Q: The target is an ABM domain-containing protein from Pseudomonadaceae: MQYAEEIHTAIRFAFDPERRQALLEGLAPRLAACLASHQGLLESSLEVGTDGDWLVQRSRWRSPQAAHQALGDGSCGAQLLGEAIWRYGARSVWFE

The starting binder is a nanobody: EVQLVESGGGLVQAGGSLRLSCVASGIDYGLYFMAWYRQPPGNERDWVATIISSITQYADSVKGRFTVSRDNAKNTLYLQMNSLEPEDTATYYCWDFIYKIWGQGTLVTVSS

Here is the predicted structure of the unmutated complex.
């Protein structure tokens, strides 16, 4: 059996200072729970800017297909990426 | 094996419009994490637009003139370019953030 090609995603959220608490306390826990509900997630972590208004959700996935299942259309991940902007007020969402 | 193939480039007069296509093969579940980049002659590749799930984002230089979209039934990403300027002359590339692959590019030349 051939091994799956593991991949990494890094999703950066940039925001104004007044949105920091909403993103850290609202968005981040919901996103972590969403990603953790997927079998293909092998590892994840959150890096939070100490001198900037950003955070990065880093994930290691069993395969590209696993990442697409968690973050693609119809997934809780896709919904939360959209909510980062319209509900939580992030200025941008970027895949590093 | 995943491939991206751009098309739709060509010669267009300033003020004109052009729609680029990027057809993906080997991706069966949609084009949700894609971007357009461009490389002007003699310059580095610059970011143009991103489509991440439901989010579209644009470089300031193209905002209001360019629109990214996708048609997952055709496994195709589009870049609609309106009000083209000579500074938009470049080879345009699509990029997939998950597979981390480029297409081979399609040349757009905007004449004044």
């Amino acid at each position: 059996m051939q091994y799956a090609e593991e991949i990494h995603t890094a999703i950066r959220f940039a925001f104004d200072p007044e949105r920091r608490q909403a993103l850290l306390e609202g968005l981040a826990p919901r996103l972590a729970a969403c990603l953790a509900s997927h079998q293909g997630l092998l590892e994840s972590s959150l890096e939070v800017g100490t001198d900037g208004d950003w955070l990065v959700q880093r994930s290691r996935w069993r395969s590209p297909q696993a990442a697409h299942q968690a973050l693609g259309d119809g997934s809780c991940g896709a919904q939360l990426l959209g909510e980062a902007i319209w509900r939580y007020g992030a200025r941008s969402v970027w895949f590093e | 094996e995943v491939q991206l193939v751009e098309s739709g480039g060509g010669l267009v007069q300033a003020g004109g419009s052009l729609r680029l296509s990027c057809v993906a093969s080997g991706i069966d579940y949609g084009l949700y994490f894609m971007a357009w980049y461009r490389q002007p002659p003699g310059n580095e590749r610059d970011w143009v637009a991103t489509i991440i799930s439901s989010i579209t984002q644009y470089a300031d230089s193209v905002k209001g003139r360019f629109t990214v979209s996708r048609d997952n039934a055709k496994n195709t990403l589009y870049l609609q370019m309106n009000s083209l300027e000579p500074e938009d002359t470049a080879t345009y590339y699509c990029w997939d953030f998950i597979y981390k692959i480029w297409g081979q590019g399609t040349l757009v030349t905007v004449s004044s």

Where do they meet?

A: On a target surface combining helices (P64 to L71, L81 to I85), a strand (R91 to F95) and the loop carrying G72 and D73. All structures and binding changes here come from prediction, not measurement. Numbering runs sequentially along each chain, with no antibody scheme. Mutations are always in the nanobody, and each round is compared with the parent sequence, the best design so far.

Q: Round 1 makes I52M in CDR2 and I98N in CDR3. I52 rests on target V93, W94 and F95, and I98 on target P64, A67 and H68. How does the pair look for binding?

A: Poor; predicted binding deteriorates sharply, and the model cannot place the nanobody reliably. Both isoleucines cover largely nonpolar surface, which a flexible methionine or polar asparagine may fit less well.

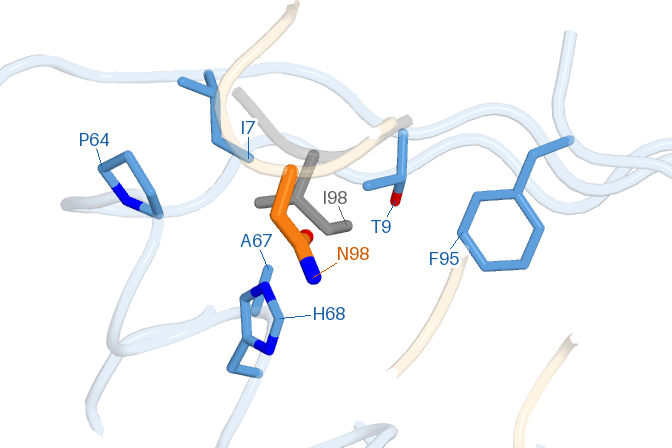
I98N overlaid on the parent's pose near target P64, A67 and H68, with the old side chain gray, the new one orange and target residues blue. Only one of the repeated predictions is pictured each time, with dashes for its possible hydrogen bonds; the text follows the consensus of the predictions, so the two can differ.

Q: In CDR1, Y29 lies against target Q65 and H68; in CDR3, Y99 touches target P64. Would Y29N with Y99L disrupt binding?

A: Yes, predicted binding is weaker. L99 keeps P64, while N29 reaches only H68. Losing a broad ring against that histidine may be the cost, though the mutations aren't separated.

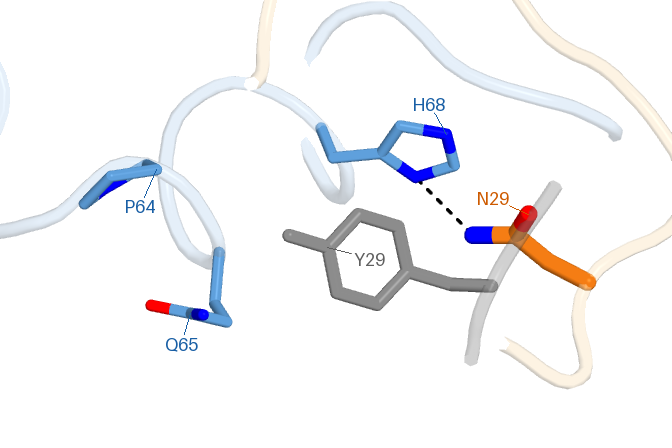
Y29N beside target P64, Q65 and H68.

Q: Next come F33L, F97I and Y99M. F33 in CDR1 contacts target L71, G72, L81 and F95; F97 in CDR3 contacts target W94 and F95; Y99 meets target P64. Any binding penalty?

A: None; the prediction is a bonus, and this becomes the parent sequence. L33 retains L71 and F95, I97 retains F95, and M99 stays on P64. The contacts shrink, so they don't explain the gain. Perhaps slimmer hydrophobic side chains let the surfaces settle together better.

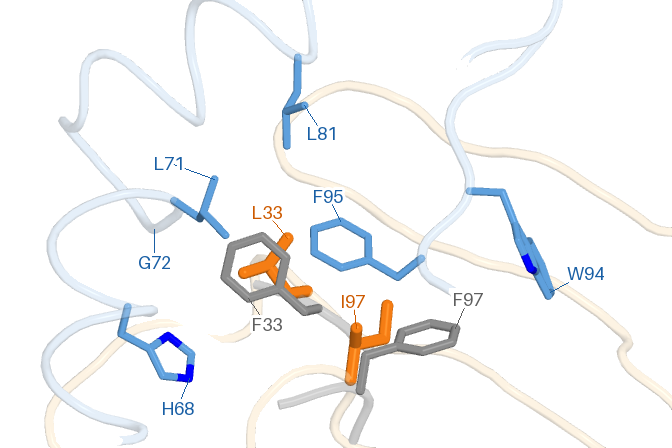
F33L and F97I near target L71, L81, W94 and F95.

Q: In CDR3, D96 grazes target H68, and K100 grazes target H8 and E96. Summarise the consequence of D96T with K100E.

A: Greatly reduced predicted binding, with no dependable pose. The pair removes one negative charge and puts another near target E96, where repulsion is plausible. Either mutation might also reshape CDR3.

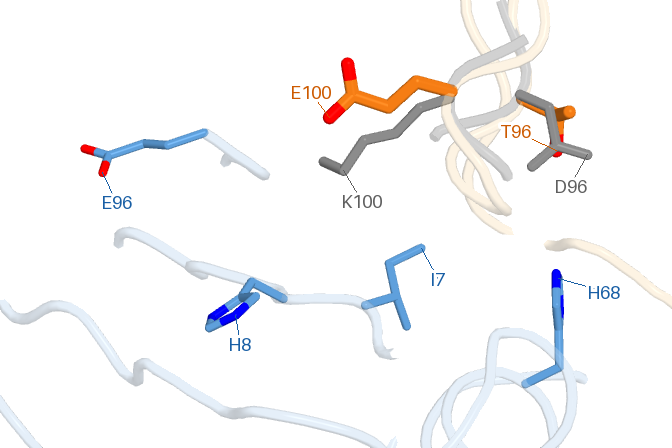
K100E and D96T overlaid on the parent's pose near target H8, H68 and E96.

Q: Y29 now touches just target H68, and L33 sits on target L71 and F95. How do Y29F and L33P look?

A: Poor; modelled binding falls steeply. F29 keeps H68 and adds a backbone hydrogen bond to it, but P33 loses L71. New contacts, from binder Y32 to target G72 and binder N72 to target D73, evidently don't compensate. Proline may both shorten the reach and distort the backbone.

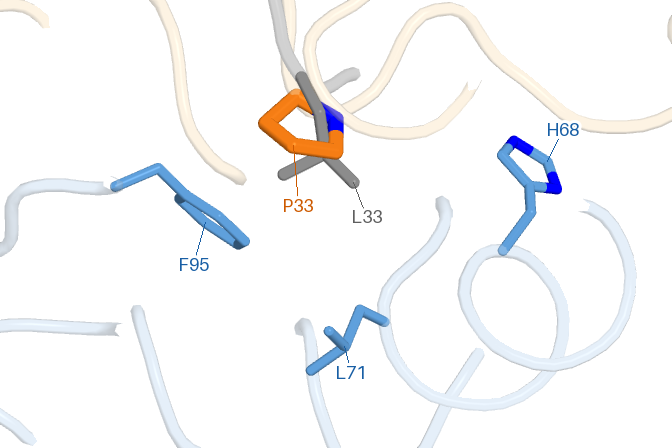
L33P near target H68, L71 and F95.

Q: I55 in CDR2 nestles among target L81, G82, I85 and V93, while D96 skims target H68. Would I55K with D96I disrupt binding?

A: Yes, severely in the prediction, and the docking becomes uncertain. Lysine would bring a charge into a greasy patch. D96 has also changed in another variant that fares badly, so it may contribute.

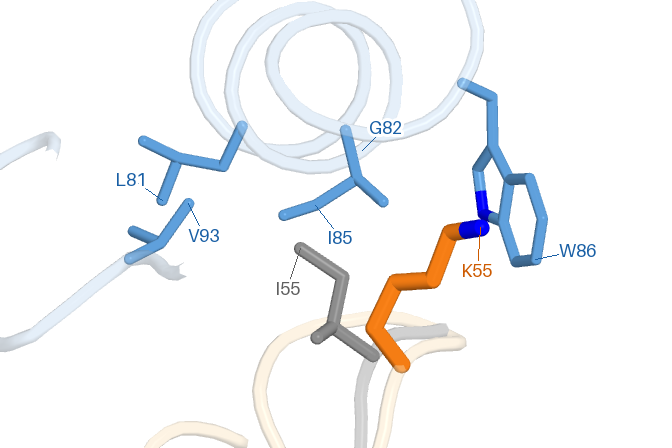
I55K overlaid on the parent's pose among target L81, G82, I85 and V93.

Q: Round 7 combines Y32R, I55V and K100F. Y32 in CDR1 leans on and hydrogen-bonds to target D73, I55 fills the patch around target I85, and K100 brushes target H8 and E96. Any penalty?

A: Yes, a large predicted one, with no trustworthy placement. Arginine might seem a natural partner for aspartate, but it doesn't rescue this combination. The individual effects remain unclear.

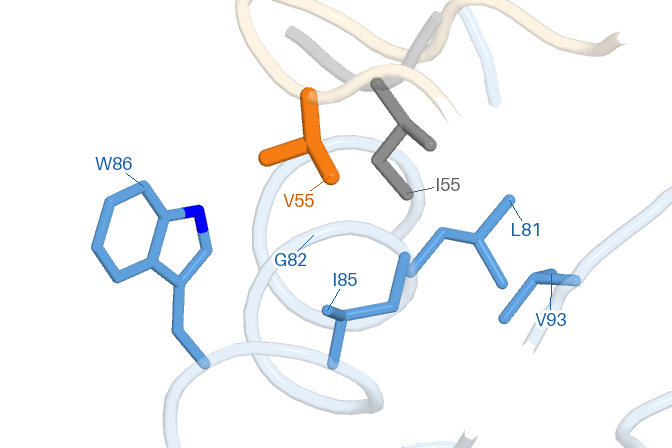
I55V near target L81, G82, I85 and V93.

Q: Y29 rests on target H68, and I55 on target L81, G82, I85 and V93. Summarise the effect of Y29Q with I55N.

A: Much reduced binding is expected. Q29 still meets H68. N55 touches G82 and I85 and hydrogen-bonds to the backbone of L81 and G82, but loses V93. Binder S53 also bonds to the backbone of target A78. These polar contacts seem a poor exchange for hydrophobic packing.

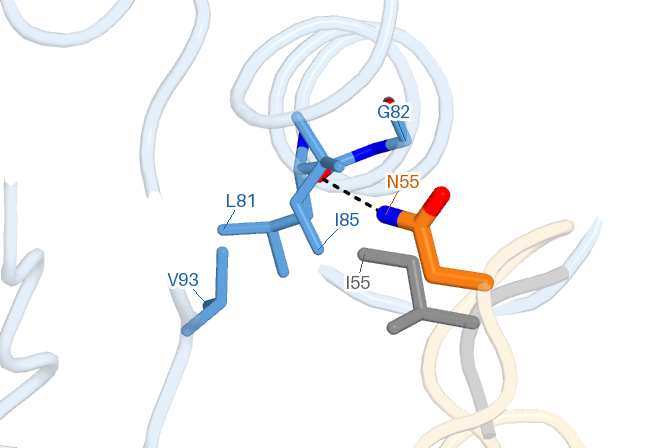
I55N among target L81, G82, I85 and V93.

Q: S54 in CDR2 lightly touches target G82 and W86, next to I55 in its nonpolar patch. How does S54L with I55S look?

A: Poor; computed binding drops heavily, and no convincing pose emerges. Serine probably leaves the patch underfilled, and a leucine next door may be unable to substitute.

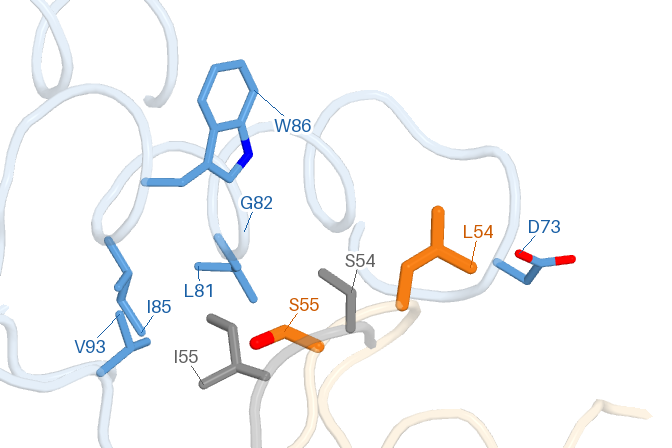
I55S and S54L near target L81, G82, I85 and W86.

Q: Y32 bonds to target D73, S53 in CDR2 just reaches target A78, and I55 spans target L81 to V93. Would Y32N, S53L and I55F disrupt binding?

A: Yes, predicted binding suffers greatly. N32 touches D73 without the hydrogen bond, L53 spreads over target G72, D73, A78 and L81, and binder R70 forms a salt bridge with D73. F55 keeps L81 and G82 but loses I85 and V93. The added bulk may push CDR2 away from the strand.

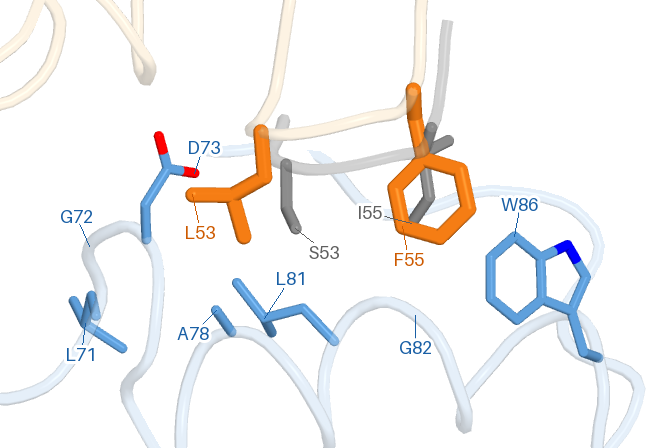
I55F and S53L near target D73, A78, L81 and G82.

Q: Q57 in CDR2 lies on target S92 and hydrogen-bonds to the backbone of target V93. Y29 meets target H68, and Y32 target D73. Any penalty from Y29S, Y32K and Q57L?

A: Yes, a heavy one by prediction, leaving the pose unresolved. Leucine's side chain cannot hydrogen-bond to the strand, a plausible cost alongside the loss of both tyrosines.

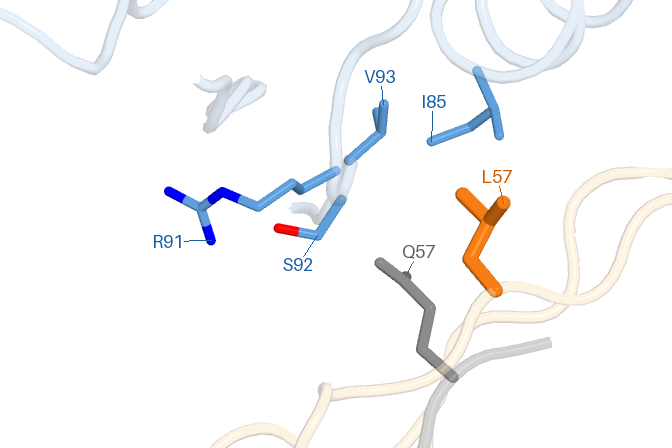
Q57L beside target R91, S92 and V93.

Q: Y32 holds its hydrogen bond to target D73, and S53 sits at the edge of target A78. Summarise the consequence of Y32G with S53G.

A: Enhanced predicted binding, making this the new parent sequence. Both glycines only skim D73, which now takes a salt bridge from binder R70 and a hydrogen bond from binder N72, both framework residues. Removing side chains may let the framework approach. Each bond has appeared separately in a much poorer variant, so neither suffices alone.

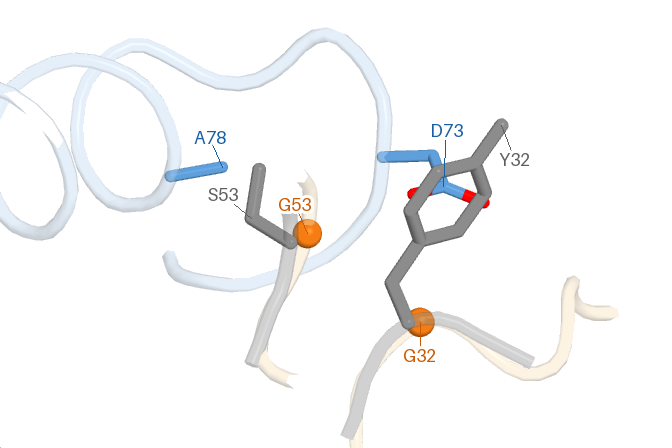
Y32G and S53G near target D73 and A78.

Q: L33F, G53S and I97F restore starting residues. L33 touches target L71 and F95, G53 skims target D73, and I97 meets target F95. How does that look?

A: Poor; predicted binding worsens markedly. F33 regains target G72, S53 target A78 and F97 target W94, while binder I52 trades target L81 for W94. The larger side chains may shift the fit, so extra contact need not help.

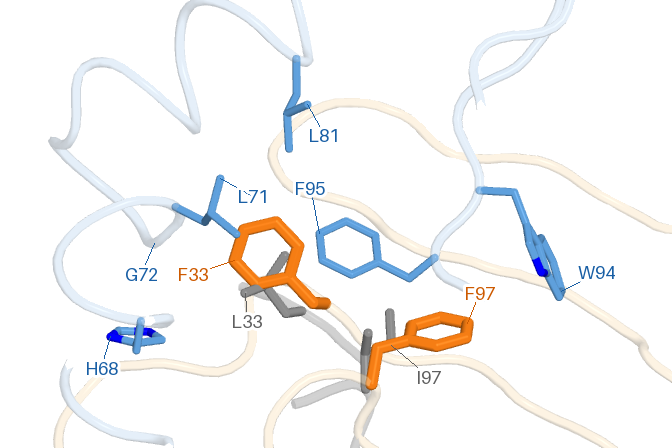
L33F and I97F near target L71, G72, W94 and F95.

Q: I55 covers target L81, G82, I85 and V93, and Q57 contacts target S92 and the V93 backbone. Would I55V with Q57H disrupt binding?

A: Yes, modelled binding declines. H57 preserves glutamine's contacts, but V55 loses L81 and V93, and binder K100 loses the hydrogen bond it makes in the parent to the target H8 backbone. Valine, just one carbon smaller, may be too short.

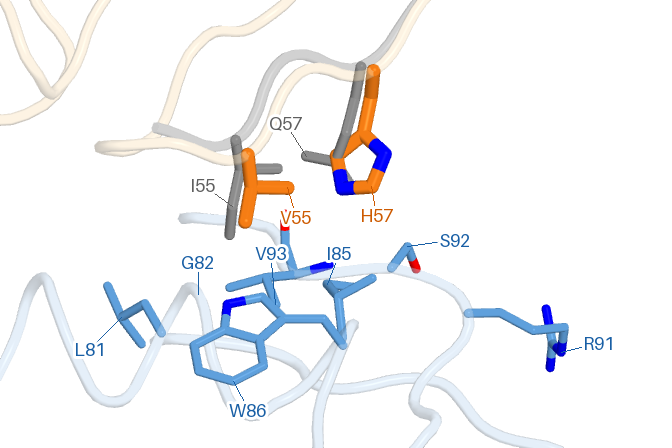
I55V and Q57H near target L81, I85, S92 and V93.

Q: L31 in CDR1 brushes target D73, L33 contacts target L71 and F95, and I98 contacts target P64, A67 and H68. Any penalty from L31Y, L33W and I98M?

A: Yes, a large computed penalty, and the complex is uncertain. Tryptophan may overcrowd the space at 33, while methionine lacks isoleucine's compact, branched shape.

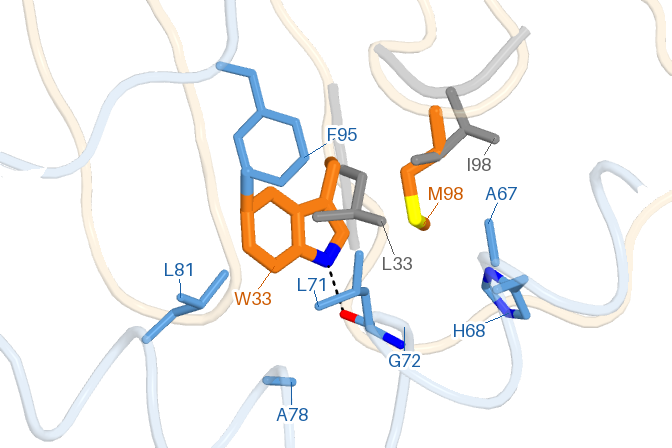
I98M and L33W near target A67, H68, L71 and F95.

Q: T50 in CDR2 grazes target W94, with L33 on target L71 and F95, and I98 on the helix around target A67. Summarise the effect of L33F, T50R and I98V.

A: Sharply reduced predicted binding, without a reliable pose. Phenylalanine at 33 again accompanies a loss, although a bulky, charged arginine beside W94 or a shortened side chain at 98 could equally be responsible.

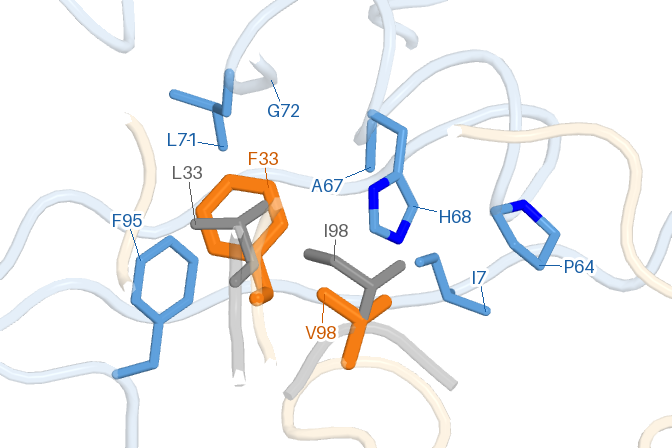
L33F and I98V near target P64, A67, H68, L71 and F95.

Q: Y29 lies on target H68, and G32 just reaches target D73. How does Y29N with G32T look?

A: Poor; expected binding deteriorates substantially. N29 keeps H68 and T32 presses on D73, but binder N72 loses its hydrogen bond to D73. Threonine may obstruct the framework's approach, adding to any cost of losing the ring.

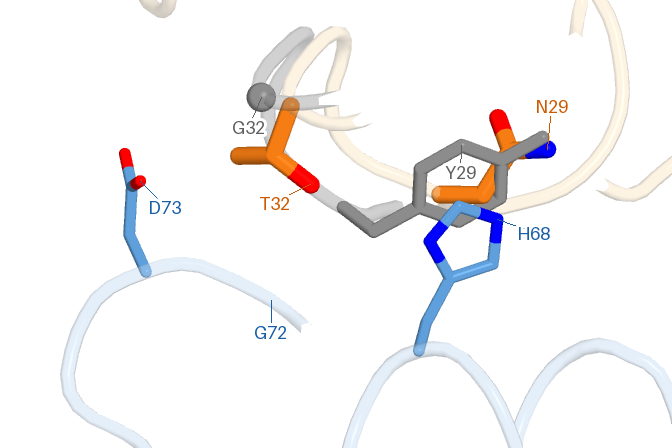
Y29N and G32T near target H68, G72 and D73.

Q: With Y29 against target H68 and G53 close to target D73, would Y29G and G53D disrupt binding?

A: Yes, strongly, according to the prediction. G29 makes only glancing contact with H68 and D73. D53 touches target A78 but puts a negative charge beside D73, where repulsion is likely. Binder I55 also loses target V93.

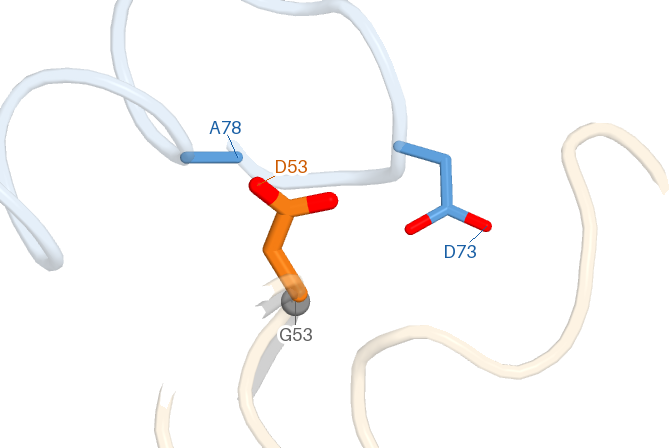
G53D beside target D73 and A78.

Q: L33 sits on target L71 and F95, and K100 hydrogen-bonds to the target H8 backbone. Any penalty from L33Q with K100Y?

A: Yes, a large predicted penalty, with no clear docking. Glutamine puts a polar group against hydrophobic residues, and tyrosine probably cannot reproduce lysine's bond.

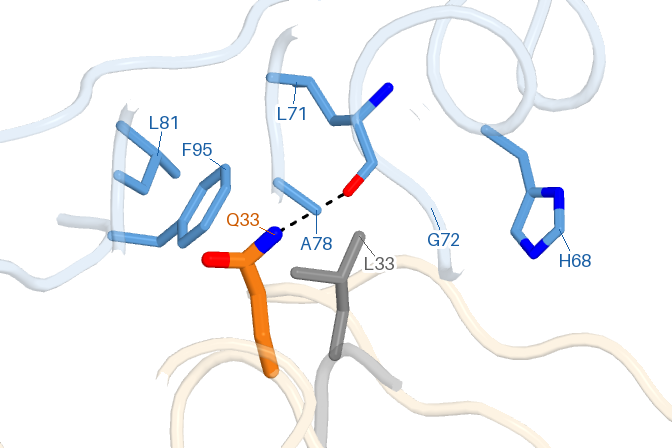
L33Q near target L71, L81 and F95.

Q: Which design comes out best overall?

A: The one from round 12, carrying Y32G, F33L, S53G, F97I and Y99M. It is predicted to bind far better than the start, with a confidently modelled interface. Its sequence is: EVQLVESGGGLVQAGGSLRLSCVASGIDYGLGLMAWYRQPPGNERDWVATIIGSITQYADSVKGRFTVSRDNAKNTLYLQMNSLEPEDTATYYCWDIIMKIWGQGTLVTVSS

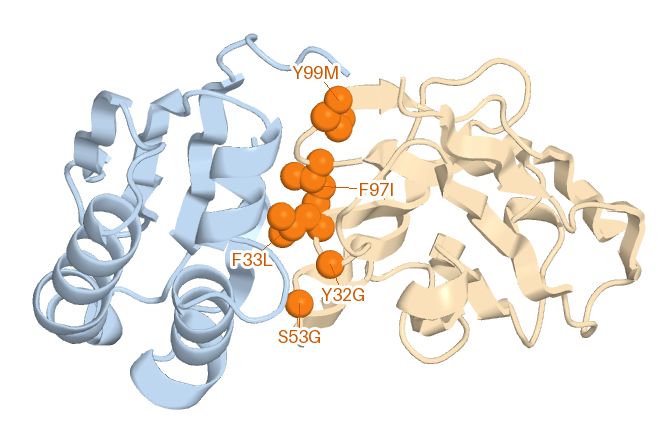
The final complex, with the target pale blue, the nanobody pale orange and side chains that differ from the start as orange spheres.

Q: What does this target want from a binder?

A: The predictions favor medium-sized hydrophobic side chains at the centre: binder L33 and I97 on target F95, I52 on target L81, V93 and F95, I55 on the patch around target I85, and I98 and M99 near target P64. Around them, binder rings Y29 and W47 meet target H68 and W94, while Q57 and K100 hydrogen-bond to the target's strand backbones. Glycines at 32 and 53 appear to leave room for binder R70 and N72 to engage target D73.

The predictions discourage polar residues at 33 and 55, rings at 33 and 97, shortening or enlarging I55, and negative charge near target D73 or E96. Every round changes several residues together, so these preferences are inferences from combinations.